# Nanobody substitutions against the toxin HicA

Target, toxin HicA from an Actinomycetes bacterium: MKKIEKSLRNLRNNPENAQFAELLAVCVYFFGKPHRHGGSHIVFRTGLLEDPRIVIQARGKSAMGYQVRQLLMLIDKMERDSSHD

Starting nanobody, numbered sequentially along the chain: QVQLVESGGGLVQAGDSLRLSCAASGRTFSFRVMGWFRQALGKEREFVAVISPSGNYTYYTDSVKGRFTISRDNAKNTVYLQMNSLKPEDTAVYYCARHKDLLFDIDNLEENADYWGQGTQVTVSS

Here is the predicted structure of the unmutated complex.
Amino acid sequence: MKKIEKSLRNLRNNPENAQFAELLAVCVYFFGKPHRHGGSHIVFRTGLLEDPRIVIQARGKSAMGYQVRQLLMLIDKMERDSSHD
Amino acid sequence: QVQLVESGGGLVQAGDSLRLSCAASGRTFSFRVMGWFRQALGKEREFVAVISPSGNYTYYTDSVKGRFTISRDNAKNTVYLQMNSLKPEDTAVYYCARHKDLLFDIDNLEENADYWGQGTQVTVSS
């Protein structure tokens, strides 16, 4: 768990320079086994009606910043829904 | 409102297996860390097992490692505890719990549980 916590912290601190391995690890923690689409895209089903999929793609060792921001926005939504249950 | 309902408890003999189920209400179950705790008569409630939202990460108290398996089916909003090689020391009321944080912290497992089921009794005779 400390590794996932550290990865999420790193993504939040610097989404534009994030490591792809960290983005992937956080996605796996929340959404499980990815569904590979025939190419370089890795697709996660979220189980959320409004945001049913997250797609990520490596650029070398780096994550794409907009994909990191997309994940972080989704996590923030999940945290808010948790507080209001 | 979140409701957790455990089932599957009963009276068994040492060496037997049981599978507990915890049905959860609410649309956000699949984001939730879920866990099992137990309380034996005259003792404080203790942590048994915890599972991440996707089911990929689990953690167990030492006394159940290798015998108990926590799992989840997010399509059914259900958490399971498969209990194998049961011992009289496993006799307790077993509670399902929902964790309030999205990440679990092994140092604060019970303190972070915000919803609890009513419990199901497991009795293991020698």

All structures and outcomes here are computed, and none was measured in an experiment.

Round 1. Ser30Arg replaces a CDR1 serine that only grazes target Phe30. The design ranks better and becomes the working design. Arg30 hydrogen-bonds to the backbone of target Phe30 and Phe31, which the shorter serine presumably cannot reach.

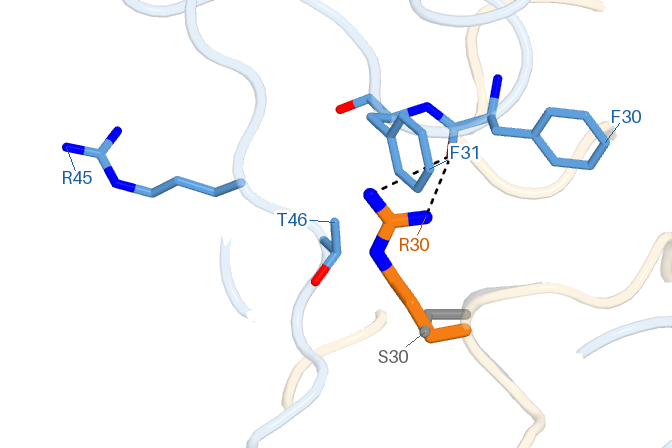
Ser30Arg near target Phe30 and Phe31, with the old side chain gray, the new one orange and target residues blue. In every panel, a dashed line is a polar contact in that particular model; the discussion ignores those that don't recur across predictions.

Round 2. Ser54Arg changes a CDR2 residue that hydrogen-bonds to the target's Tyr29 backbone and lies against its Phe31, while Leu103Phe changes a CDR3 residue resting on target Ile4, Glu5 and Tyr29. The pair is computed to be strongly unfavorable and is dropped. No reliable binding mode emerges, and either larger side chain could be crowding the interface.

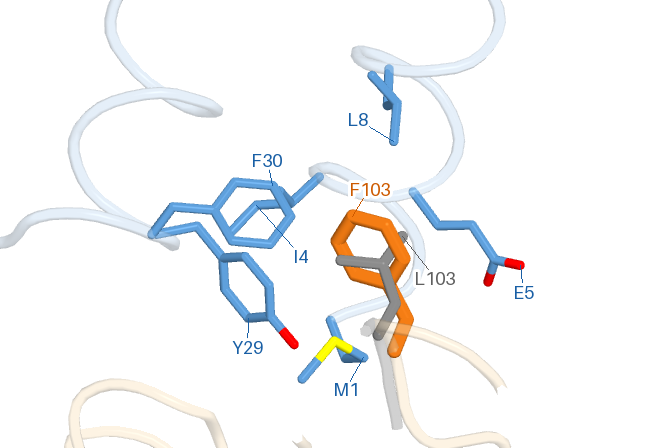
Leu103Phe among target Ile4, Glu5, Leu8 and Tyr29.

Round 3. Ser54Gly removes that same serine side chain beside target Tyr29 and Phe31. The ranking is essentially unchanged, and serine stays. Gly54 bonds to Tyr29 backbone to backbone, which suggests that the hydroxyl is dispensable.

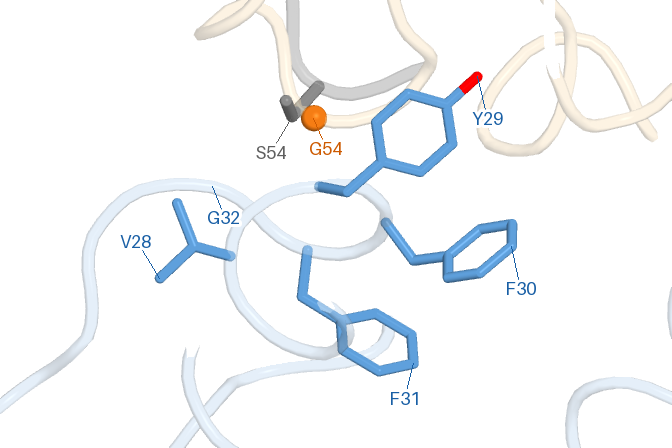
Ser54Gly beside target Tyr29 and Phe31.

Round 4. Arg32Lys alters a CDR1 residue that touches and hydrogen-bonds to target Ser82. Leu102Arg alters a CDR3 residue lying against target Phe30, Met78 and Glu79, with its backbone bonded to Tyr29. The variant is predicted to bind far more weakly and is discarded. It has no dependable placement on the target. A charge in the leucine's largely nonpolar site is a plausible cause, though the lysine may contribute.

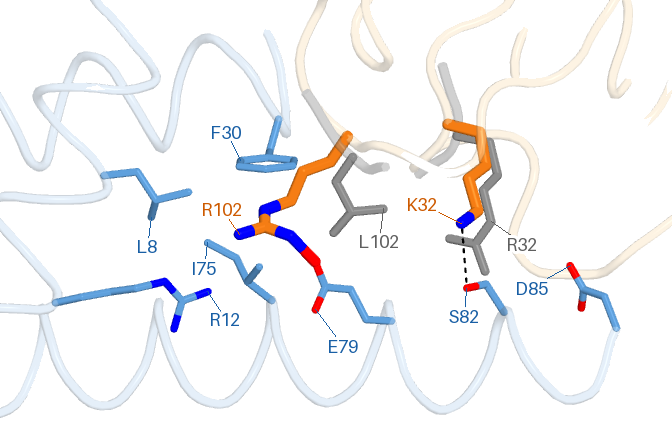
Leu102Arg and Arg32Lys with target Phe30, Glu79 and Ser82.

Round 5. Asn56Asp changes a CDR2 residue that brushes target Val28, Gly32 and Lys33, and Asp105Asn changes a CDR3 residue with no persistent target contact. The pair comes out ahead in the prediction and is kept. Neither new residue engages the target appreciably, so their own contacts do not explain the gain. Elsewhere, binder Phe31 reaches target Leu74, and the backbones of binder Phe104 and target Arg45 gain hydrogen bonds, to target Tyr29 and binder Arg30 respectively.

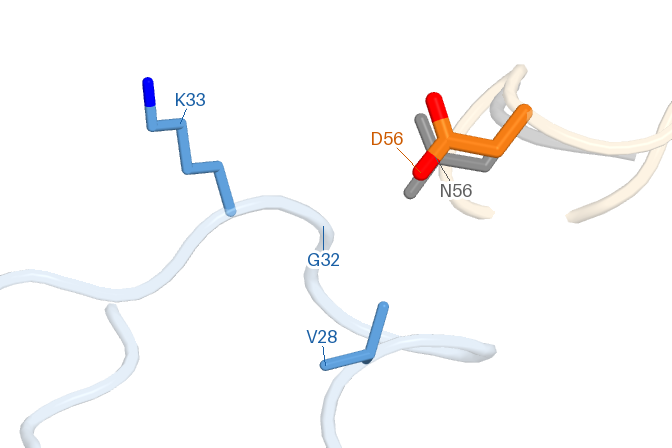
Asn56Asp near target Val28, Gly32 and Lys33.

Round 6. Arg27Thr removes CDR1 salt bridges to target Glu50 and Asp81, and Leu103Ile reshapes a side chain now touching target Glu5, Leu8 and Tyr29. Together they are predicted to improve binding, and both join the working design. Thr27 hydrogen-bonds to Asp81, while Ile103 keeps the leucine's contacts and adds target Met1 and Ile4. A closer nonpolar fit may be responsible, but neither substitution is tested alone.

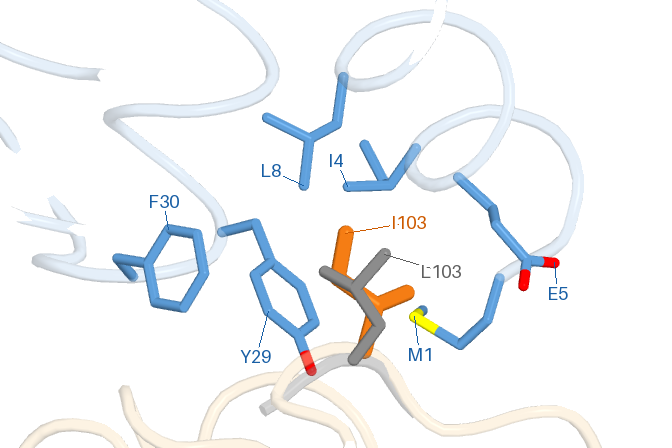
Leu103Ile among target Met1, Ile4, Glu5, Leu8 and Tyr29.

Round 7. Arg32Met replaces an arginine that now bonds to the backbone of target Met78 and Glu79 and pairs with Asp81. Phe104Leu replaces a CDR3 ring resting on target Met1. This combination is computed to be favorable and is carried forward. Met32 lies against target Ser82, the Leu104 backbone hydrogen-bonds to Met1 and Tyr29, and binder Arg98 gains a salt bridge to target Asp85. The loops may settle better, outweighing the lost arginine bonds.

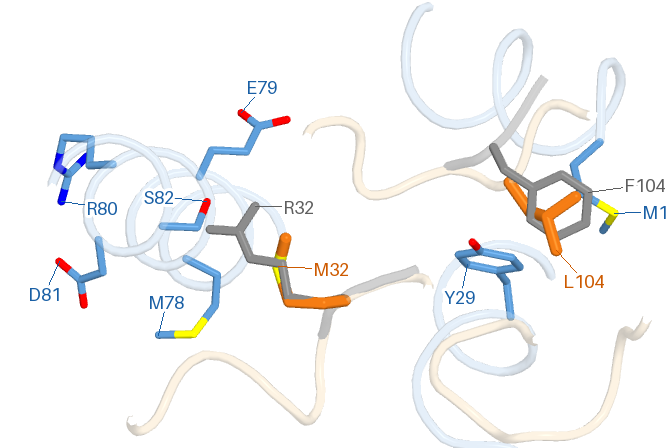
Arg32Met and Phe104Leu with target Met1, Tyr29, Asp81 and Ser82.

Round 8. Thr28Asn changes a CDR1 residue that touches target Asp81 and Ser82 and hydrogen-bonds to Asp85. Arg98Asn changes the CDR3 residue that pairs with Asp85 and bonds to the Ser82 backbone. The design ranks far worse and is set aside. Asn28 shifts to target Met78 and Asp81, and Asn98 makes no lasting contact. Both residues let go of Asp85, which probably accounts for the loss.

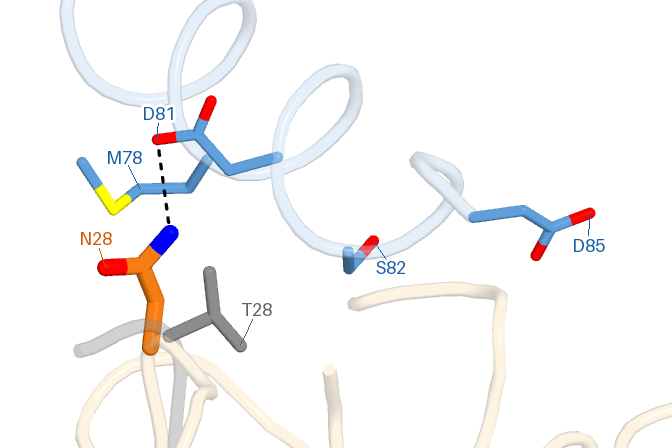
Thr28Asn near target Met78, Asp81, Ser82 and Asp85.

Round 9. Tyr57Trp enlarges a CDR2 ring lying on target Met1 and Tyr29, and Arg98Tyr replaces the arginine bound to Ser82 and Asp85. The pair falls far behind in the prediction and is not kept. Trp57 retains only Met1, and Tyr98 merely skims Ser82. Losing the salt bridge, the Tyr29 contact or both could explain this.

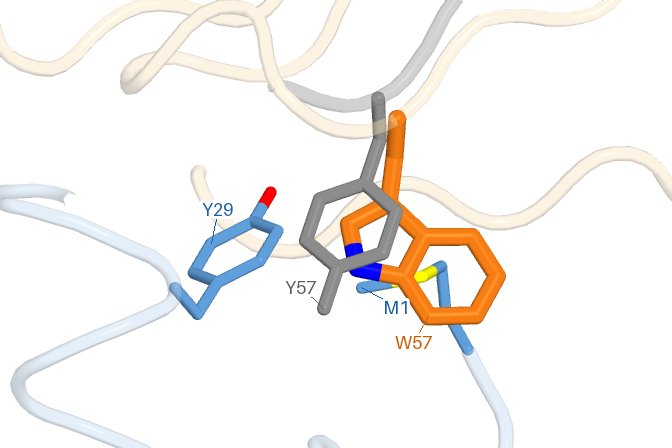
Tyr57Trp beside target Met1 and Tyr29.

Round 10. Ile103Phe puts a ring where isoleucine meets target Ile4, Glu5, Leu8, Tyr29 and Phe30. It is predicted to impair binding severely, so isoleucine stays. Phe103 touches the same residues, and contacts alone do not explain the result. The ring may be too bulky for this site between helices, which could also apply to round 2.

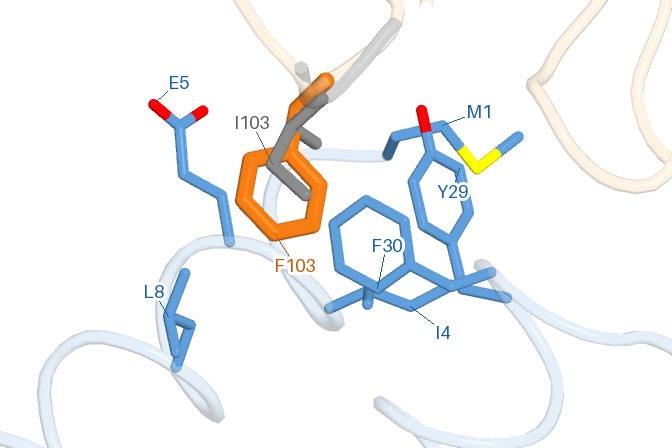
Ile103Phe among target Ile4, Glu5, Leu8, Tyr29 and Phe30.

Round 11. Ser54Asn lengthens the residue bonded to the target's Tyr29 backbone, and Leu102Gly removes a side chain resting on target Phe30 and Glu79. The result is computed to be highly unfavorable, and both are dropped. Asn54 adds a bond to the target's Val28 backbone, while Gly102 keeps only its backbone bond to Tyr29. Lost leucine packing is a likely cost, and binder Asp101 also comes close to the like-charged Glu79.

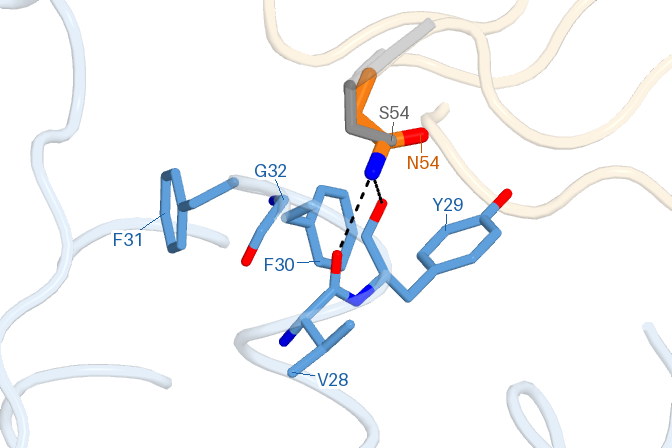
Ser54Asn near target Val28, Tyr29 and Phe31.

Round 12. Arg30Asp reverses the charge of a residue bonded to the target's Phe30 backbone and touching its Phe31. Ile103Val shortens the side chain among target Ile4, Glu5, Leu8, Tyr29 and Phe30. The variant is predicted to bind more weakly and is not adopted. Asp30 loses the bond, as expected of a side chain that cannot donate one, and Val103 reaches only Ile4 and Glu5. Either loss may matter.

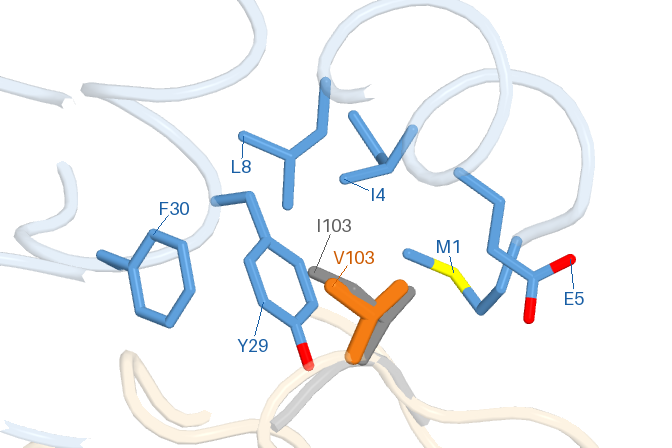
Ile103Val with target Ile4, Glu5, Leu8, Tyr29 and Phe30.

Round 13. Asp56Glu extends a residue in faint contact with target Val28 and Gly32, and Arg98Thr replaces the partner of target Ser82 and Asp85. The pair ranks much worse, leaving the working design as it is. No trustworthy complex is predicted. Removal of Arg98, shared with rounds 8 and 9, is the likelier cause, although it is never tested alone.

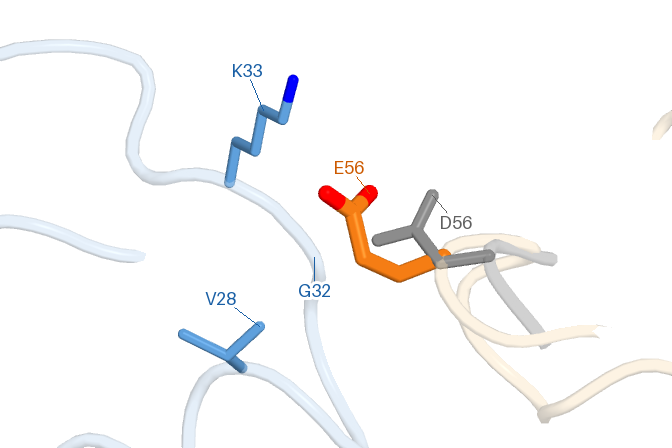
Asp56Glu near target Val28, Gly32 and Lys33.

Round 14. Ser54Gly again trims the serine bonded to target Tyr29, and Ile103Asp places an acid where isoleucine contacts target Ile4, Glu5, Leu8, Tyr29 and Phe30. The design comes out far behind in the prediction and is discarded. Gly54 bonds to the backbone of Tyr29 and Phe30, while Asp103 loses the packing and sits near the negative Glu5. Since glycine is tolerated in round 3, the aspartate probably does the damage.

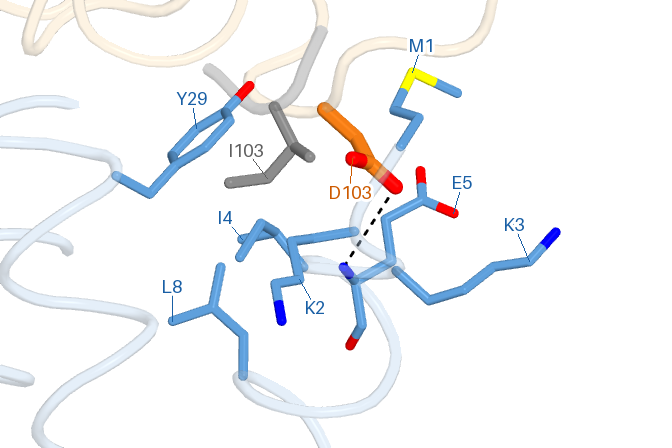
Ile103Asp near target Ile4, Glu5, Leu8 and Tyr29.

Round 15. Ser54Phe swaps the hydroxyl bonded to the target's Tyr29 backbone for a ring. This is computed to be unfavorable, and serine remains. The nanobody docks differently, with Phe54 against target Leu74 and Lys77, suggesting that the ring fits the original arrangement poorly.

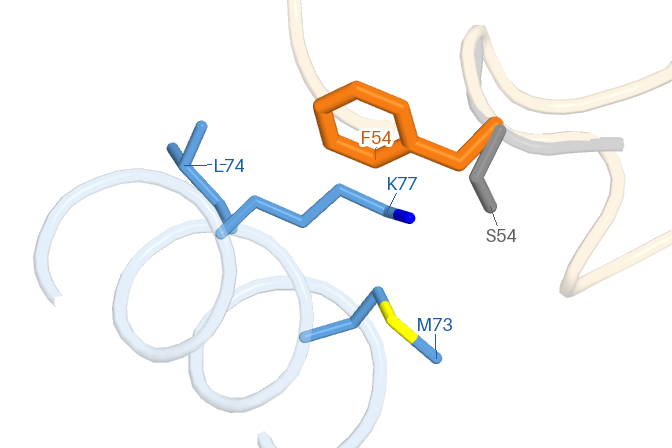
Ser54Phe near target Met73, Leu74 and Lys77, with the old binder laid onto the new pose.

Round 16. Ser54Tyr and Asp56Phe put rings in place of the serine bonded to target Tyr29 and the aspartate grazing Val28 and Gly32. Predicted binding is much weaker, and neither is kept. Tyr54 rests on target Phe31 and Gly32 without the Tyr29 bond, Phe56 finds no stable partner, and binder Arg30 loses its bond to target Phe30. The added bulk may displace neighboring contacts.

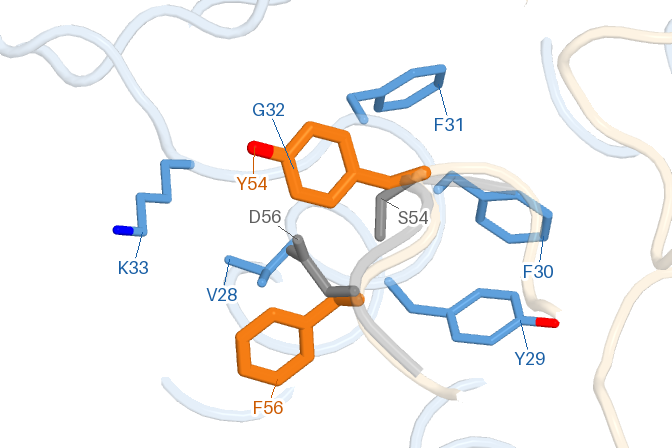
Ser54Tyr and Asp56Phe near target Val28, Tyr29, Phe31 and Gly32.

Round 17. Thr27Val replaces a threonine that by now only brushes target Leu48 and Met78. The design ranks about the same, and threonine stays. Val27 makes the same faint contacts, so the hydroxyl seems to contribute little.

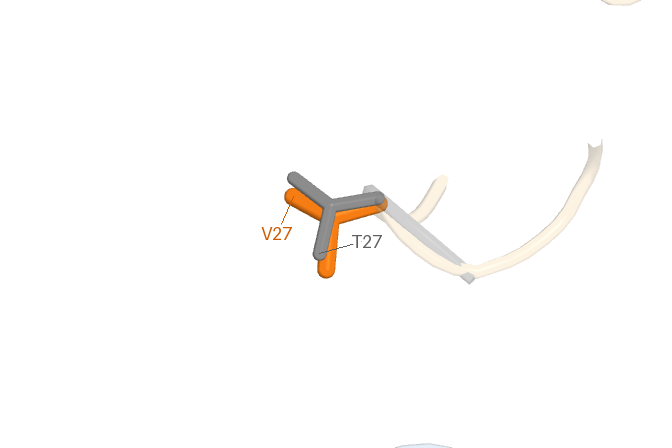
Thr27Val, with no target residue close enough to be drawn.

The best design is that of round 7, which carries Arg27Thr, Ser30Arg, Arg32Met, Asn56Asp, Leu103Ile, Phe104Leu and Asp105Asn. It ranks far better than the start, and its interface is predicted with confidence.

Final sequence: QVQLVESGGGLVQAGDSLRLSCAASGTTFRFMVMGWFRQALGKEREFVAVISPSGDYTYYTDSVKGRFTISRDNAKNTVYLQMNSLKPEDTAVYYCARHKDLILNIDNLEENADYWGQGTQVTVSS

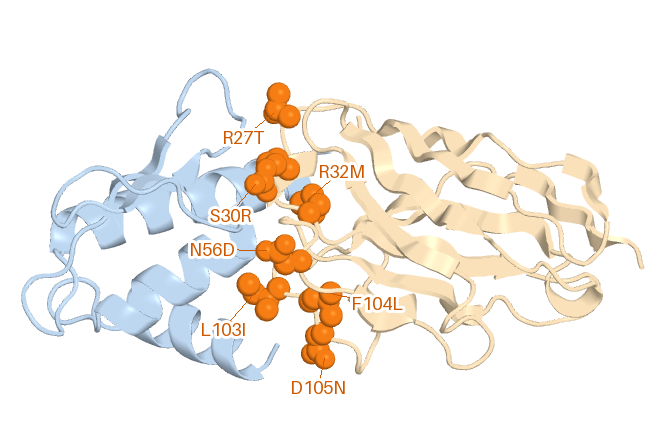
The final complex, with the target pale blue, the binder pale orange and side chains that differ from the start as orange spheres.

Against HicA, the predictions favor nonpolar packing around target Tyr29 and Phe30, flanked by polar anchors. At binder position 103 they favor a medium aliphatic side chain such as isoleucine, which also reaches target Ile4, Glu5 and Leu8. Binder Leu102 covers target Phe30 and Glu79, Pro53 and Tyr57 rest on Tyr29, and the backbones of Leu102 and Leu104 hydrogen-bond to that tyrosine. Binder Phe31 lies against target Phe30, Phe31, Leu48, Leu74 and Met78. The favored polar anchors are Arg30, bonded to the target's Phe30 backbone, and Arg98 with Thr28 at target Asp85. Position 54 suits a small residue, serine or glycine, while position 27 accepts threonine or valine.

The predictions disfavor phenylalanine at binder position 54 or 103. On the less certain evidence of paired substitutions, they also argue against aspartate or valine at 103, aspartate at 30, arginine or glycine at 102, other enlargements of 54, and replacing Arg98.